# A minibinder against the strands of a Nitrospira PilZ domain

This site on a PilZ domain-containing protein from an unclassified Nitrospira posed a problem of mixed chemistry. Its strands and loops set hydrophobic side chains among charges of both signs, so a binder had to cover the former without burying the latter unpaired.

Target sequence: MEVTVEHRKHQRYLVRFKSILSTDGVRLETGLVLDLSLGGCRLMSAIHVAPGIPIEIHIRPDQHSPIYIPSAVVCWIGGSAFGVQFKELPELETTTLTRLLWTLRS

Starting 74-residue minibinder: LARRRKTRADYDRVGELDDRLLATGDPADLRALAEFFIDLDLVARTGYSRLAEAGDPELFRKVKAHVERIQREQ

All structures and binding effects here were computed, not measured. Each mutant was built on the incumbent, the best binder so far, and compared with it. Mutations carried forward only when their mutant became the incumbent.

## The binder's termini and first helix

R5V and Q74L replaced Arg5, which lay against target Gly25 and paired with Glu56, and Gln74, which grazed target Arg27. Predicted binding was diminished. No reliable pose emerged, though losing the salt bridge was a plausible cause.

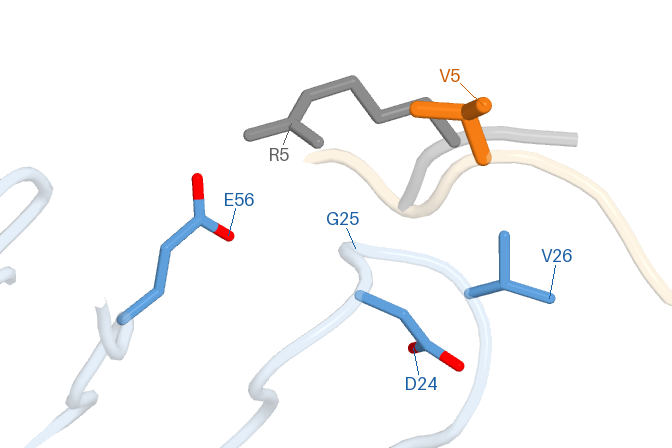
R5V by target Asp24, Gly25, Val26 and Glu56, with the old side chain gray, the new orange and the target blue. The close-ups each come from a single predicted structure, whose polar contacts are dashed; the discussion ignores those that don't recur across predictions.

Binder Gly15 skimmed target Arg60, Asp41 skimmed target Val26, and Leu40 had no lasting partner. Following G15D, L40M and D41W, predicted binding was greatly reduced. The complex could not be modelled confidently, leaving the culprit unclear.

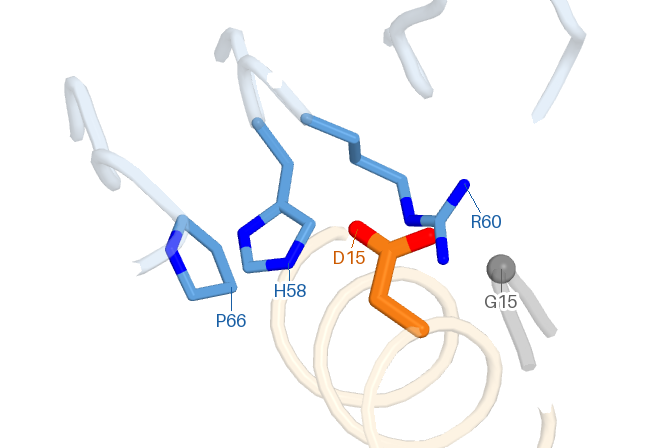
G15D, laid onto the earlier pose, by target His58, Arg60 and Pro66.

V14I enlarged a side chain resting on target Ile20 and Leu28, while S49A altered one outside the interface. The binding outlook was likely positive, and this mutant became the incumbent. Ile14 met target Ile20, and binder Arg8 and Val43 gained hydrogen bonds to the target backbone, although Arg5 lost its contacts. The extra methylene may have filled the hydrophobic patch better, but it was never tested alone.

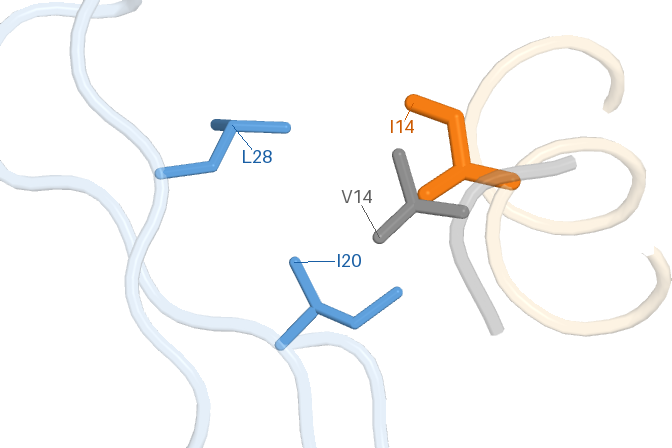
V14I by target Ile20 and Leu28.

## The third helix

T46Y, G47V and R61E changed residues that had no persistent target contact. The binder bearing them was predicted to stick far better than the incumbent, and replaced it. Tyr46 reached target Thr30 and binder Ala44 settled on target Leu28, while the other new residues stayed clear. The ring probably bridged a gap, though replacing glycine might also have stiffened the helix.

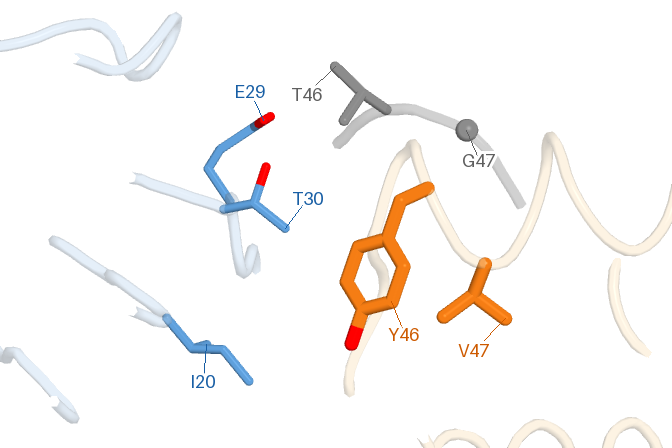
T46Y and G47V by target Ile20, Glu29 and Thr30.

## The first helix's charged flanks

R8V, G15Q and Q74D came together. Arg8 had hydrogen-bonded to the target's Pro66 backbone, leaned on Tyr68 and paired with Glu93; Gly15 bordered target Arg60, and Gln74 rested on target Arg27. The set was predicted to be strongly affinity-reducing. No trustworthy pose resulted, but valine could hardly have supplied arginine's reach or charge, and glutamine may have crowded the glycine site.

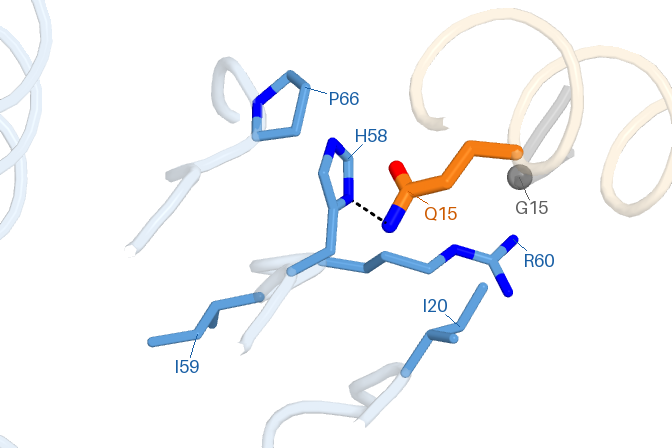
G15Q by target Ile20, His58, Ile59, Arg60 and Pro66.

R8K changed that same arginine, and F37Y added a hydroxyl to a ring lying on target Leu28. The prediction was a probable impairment. Both new residues kept the old partners, and binder Asp18 even gained a salt bridge to target Arg60, so the contacts did not explain the decline.

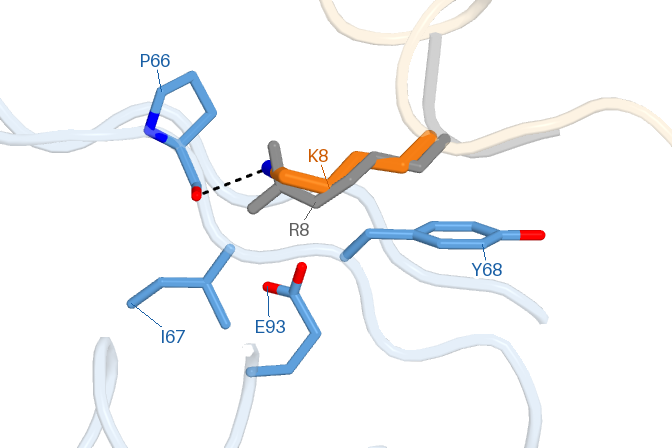
R8K by target Pro66, Ile67, Tyr68 and Glu93.

Next came D19E, D41N and V43I. Asp19 had bridged target Lys18 and Arg60, Asp41 had brushed target Val26, and Val43 had shared backbone hydrogen bonds with target Val26 and Leu28. Predicted binding was essentially unaffected, and the incumbent stayed. Ile43 kept those bonds, which need no particular side chain. Glu19 lost both bridges, perhaps offset by new contacts from binder Ile70 and Gln74 to target Val26 and Arg27.

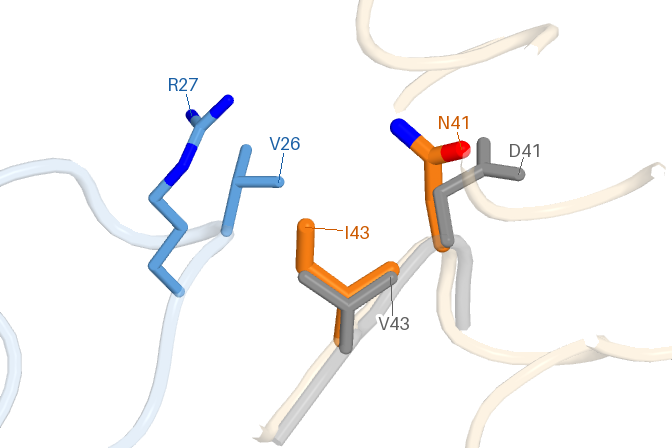
V43I and D41N by target Val26 and Arg27.

## The target's Val26 loop and neighbouring strands

Neither Thr24 nor Ile38 of the binder touched the target consistently. Following T24G and I38P, predicted binding was enhanced, giving a new incumbent. Pro38 only grazed target Val26 and Arg27, but the binder shifted: Arg5 engaged target Asp24 and Gly25, and Lys6 paired backbones with that glycine, while Leu42 left target Val26 and Leu28. Altered backbone preferences may have reseated the binder.

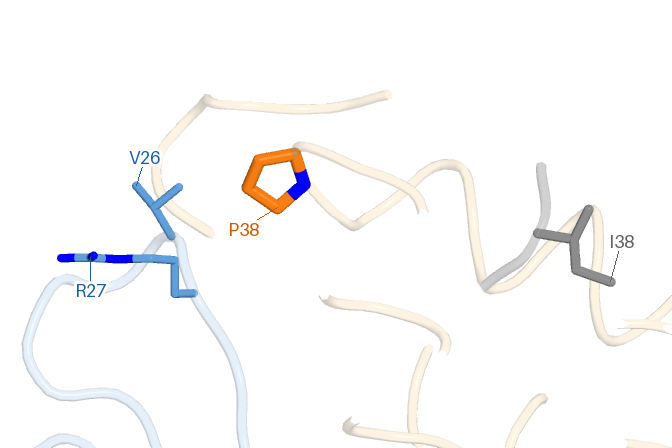
I38P by target Val26 and Arg27, with the old binder laid onto the new pose.

D12F, R45M and R50F removed charged side chains. Asp12 had hydrogen-bonded to target His58, Arg45 had paired with target Glu29, and Arg50 had lain across target Lys18 and Thr30 while bonding to the Ser19 backbone. The predicted binding outlook was strongly negative. In a shifted pose, Phe12 covered target His58, Pro66 and Tyr68, Met45 met target Thr30, and Phe50 disengaged. Hydrophobic contact apparently could not repay the lost polar bonds.

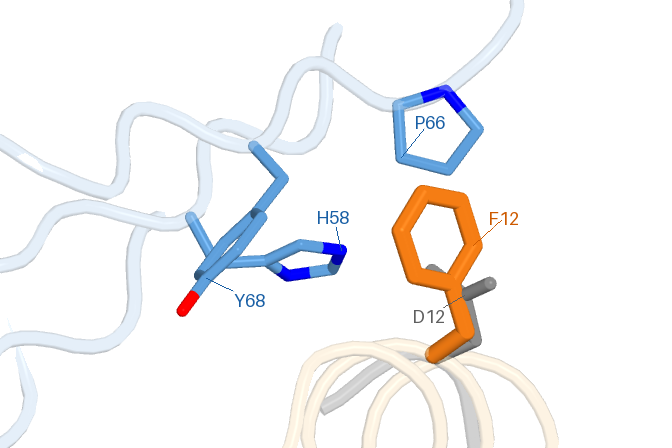
D12F by target His58, Pro66 and Tyr68.

R3N, A54V and R69E were peripheral, with only Arg3 brushing target Val26. The binder bearing them was predicted to stick about as well as the incumbent, which remained. Asn3 brushed the same residue and the others stayed clear, suggesting that little depended on them.

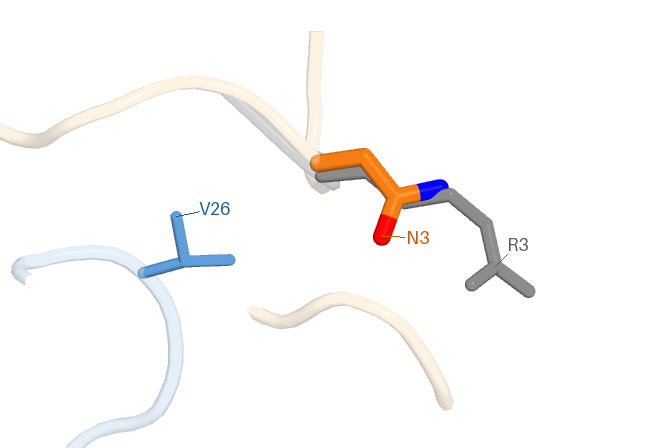
R3N by target Val26.

D12H replaced the partner of target His58, and Y46T removed a ring that now spanned target Leu28, Glu29 and Thr30. The pair was computed to be sharply affinity-reducing. His12 touched target Pro66 without the old hydrogen bond, Thr46 retained only target Thr30, and binder Arg8 and Arg50 lost their bonds to the target backbone. Either mutation could have loosened the fit.

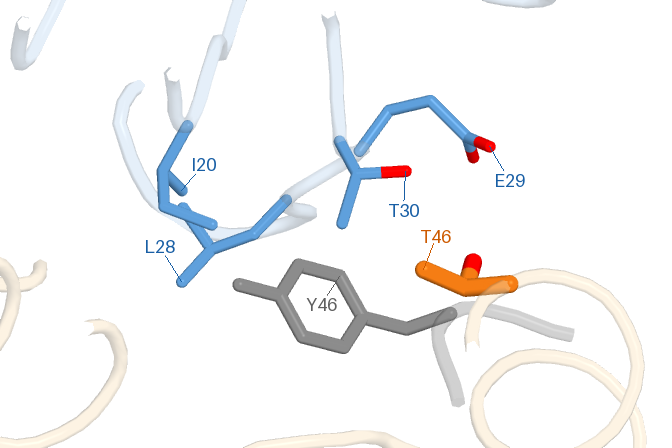
Y46T by target Ile20, Leu28, Glu29 and Thr30.

R5F, D19N and F37R altered Arg5, again paired with target Glu56; Asp19, paired with target Lys18 and Arg60; and Phe37, on target Leu28. Modelling indicated a severe impairment. No dependable pose was found, but removing salt bridges and putting a charge beside leucine could both have hurt.

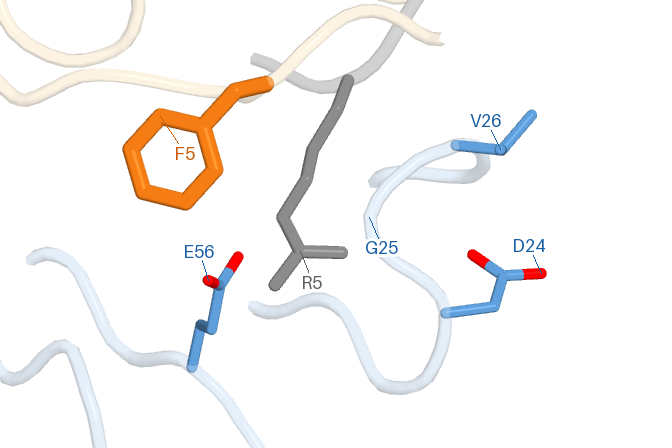
R5F by target Asp24, Gly25, Val26 and Glu56.

## Around target Glu29 and Thr30

L22M, R45A and E53F replaced, respectively, a glancing contact with target Lys18, the salt bridge to Glu29 and a hydrogen bond to Thr30. Predicted binding was greatly diminished. None of the replacements held the target, and binder Arg50 lost its bond to target Ser19 and approached the like-charged Lys18. The third helix's polar contacts may have supported one another.

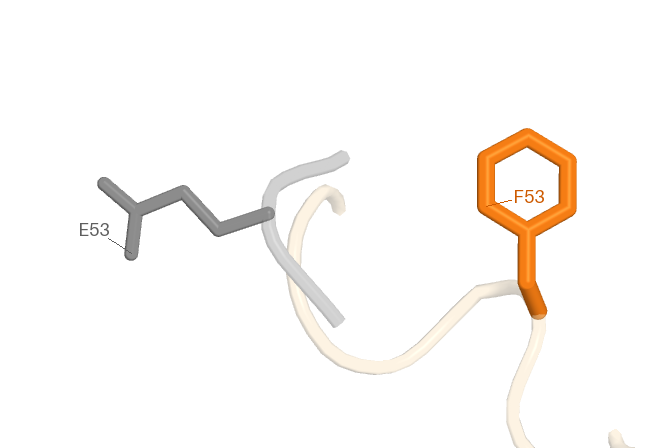
E53F, with the old binder laid onto the new pose and no target residue near enough to draw.

Binder Arg3 still skimmed target Val26, and Ala54 had no partner. Following R3N and A54V, now without R69E, predicted binding was practically unaltered, and neither was kept. Asn3 made the same light contact. Binder Glu53 lost its bond to target Thr30, suggesting that this bond alone mattered little.

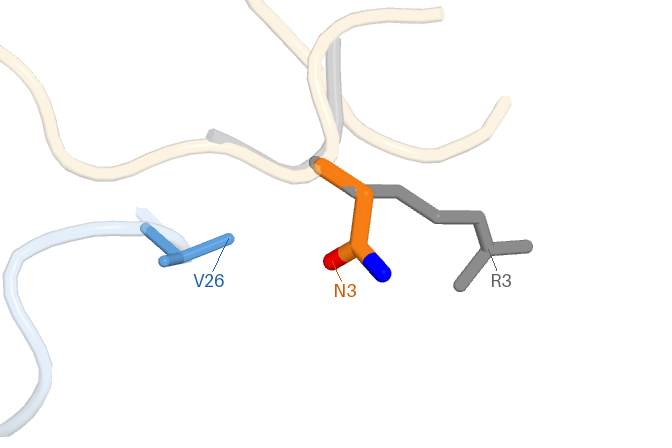
R3N beside target Val26.

L40P changed a residue outside the interface, R45Q the partner of target Glu29, and Y46F the ring over target Leu28 through Thr30. The binding outlook was likely negative. Phe46 kept those contacts and added target Ile20, whereas Gln45 scarcely reached target Glu29. The lost salt bridge or a proline within the helix seemed likelier causes than the missing hydroxyl.

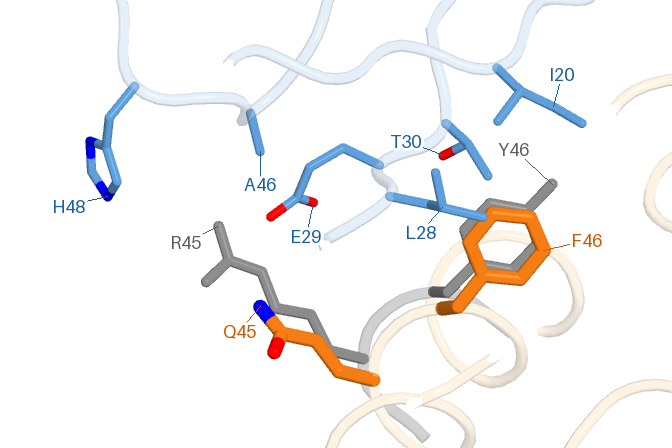
Y46F and R45Q by target Ile20, Leu28, Glu29 and Thr30.

## The target's Ile20 and Leu28 patch

A2P changed a residue that grazed target Val26, and I14E one seated on target Ile20 and Leu28. This binder was predicted to stick far worse than the incumbent. It could not be placed reliably, but burying a carboxylate where valine and isoleucine had fitted was probably costly.

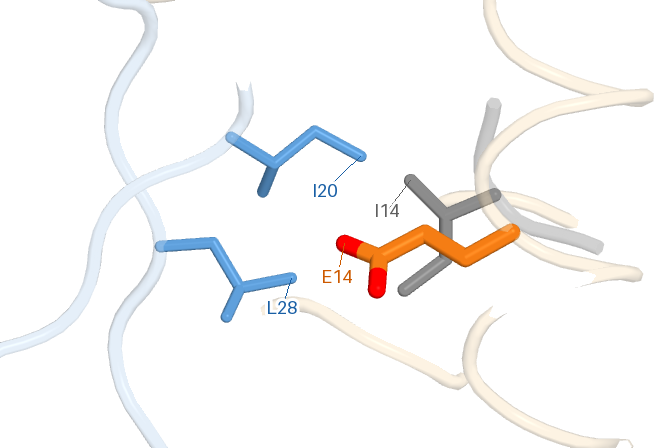
I14E, laid onto the earlier pose, by target Ile20 and Leu28.

L22T and F37K replaced Leu22, marginally touching target Lys18, and Phe37, on target Leu28. They were predicted to be strongly affinity-reducing. Thr22 kept its faint contact, but Lys37 disengaged, the binder moved, and its Arg8 and Arg50 lost their bonds to the target backbone. As with F37R, a cation seemed a poor substitute for the ring, though neither was tested alone.

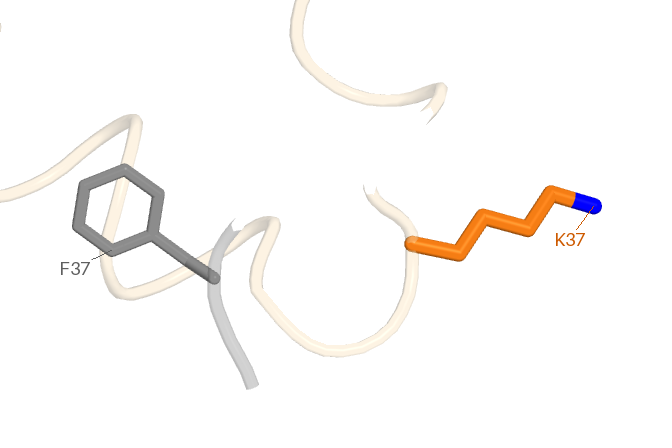
F37K, with the old binder laid onto the new pose and no target residue near enough to draw.

## The interface as a whole

The best design carried V14I, T24G, I38P, T46Y, G47V, S49A and R61E. It had a confidently modelled interface and was predicted to bind far better than the start.

Final sequence: LARRRKTRADYDRIGELDDRLLAGGDPADLRALAEFFPDLDLVARYVYARLAEAGDPELFEKVKAHVERIQREQ

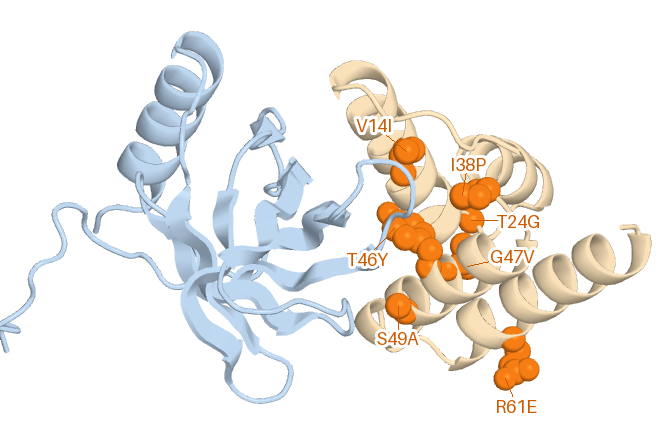
The final complex, with the target pale blue, the binder pale orange and side chains differing from the start as orange spheres.

The predictions favored hydrophobic cover for target Ile20 and Leu28, supplied by binder Ile14, Phe37 and the never-mutated Tyr11, with an aromatic ring at binder position 46 extending over target Glu29 and Thr30. Around this centre they favored matched polar partners: binder Arg5, Arg8 and Arg45 for target Glu56, Glu93 and Glu29; Asp19 for target Lys18 and Arg60; Asp12 for target His58; and Arg50 for the target's Ser19 backbone. Binder position 15 appeared best left as glycine, while positions 3, 54 and 69 tolerated change.

Because mutations came in groups, these preferences remained inferences. On that footing, the predictions argued against charges at binder positions 14 and 37, a small side chain at 46, and trading the surrounding arginines for hydrophobic residues.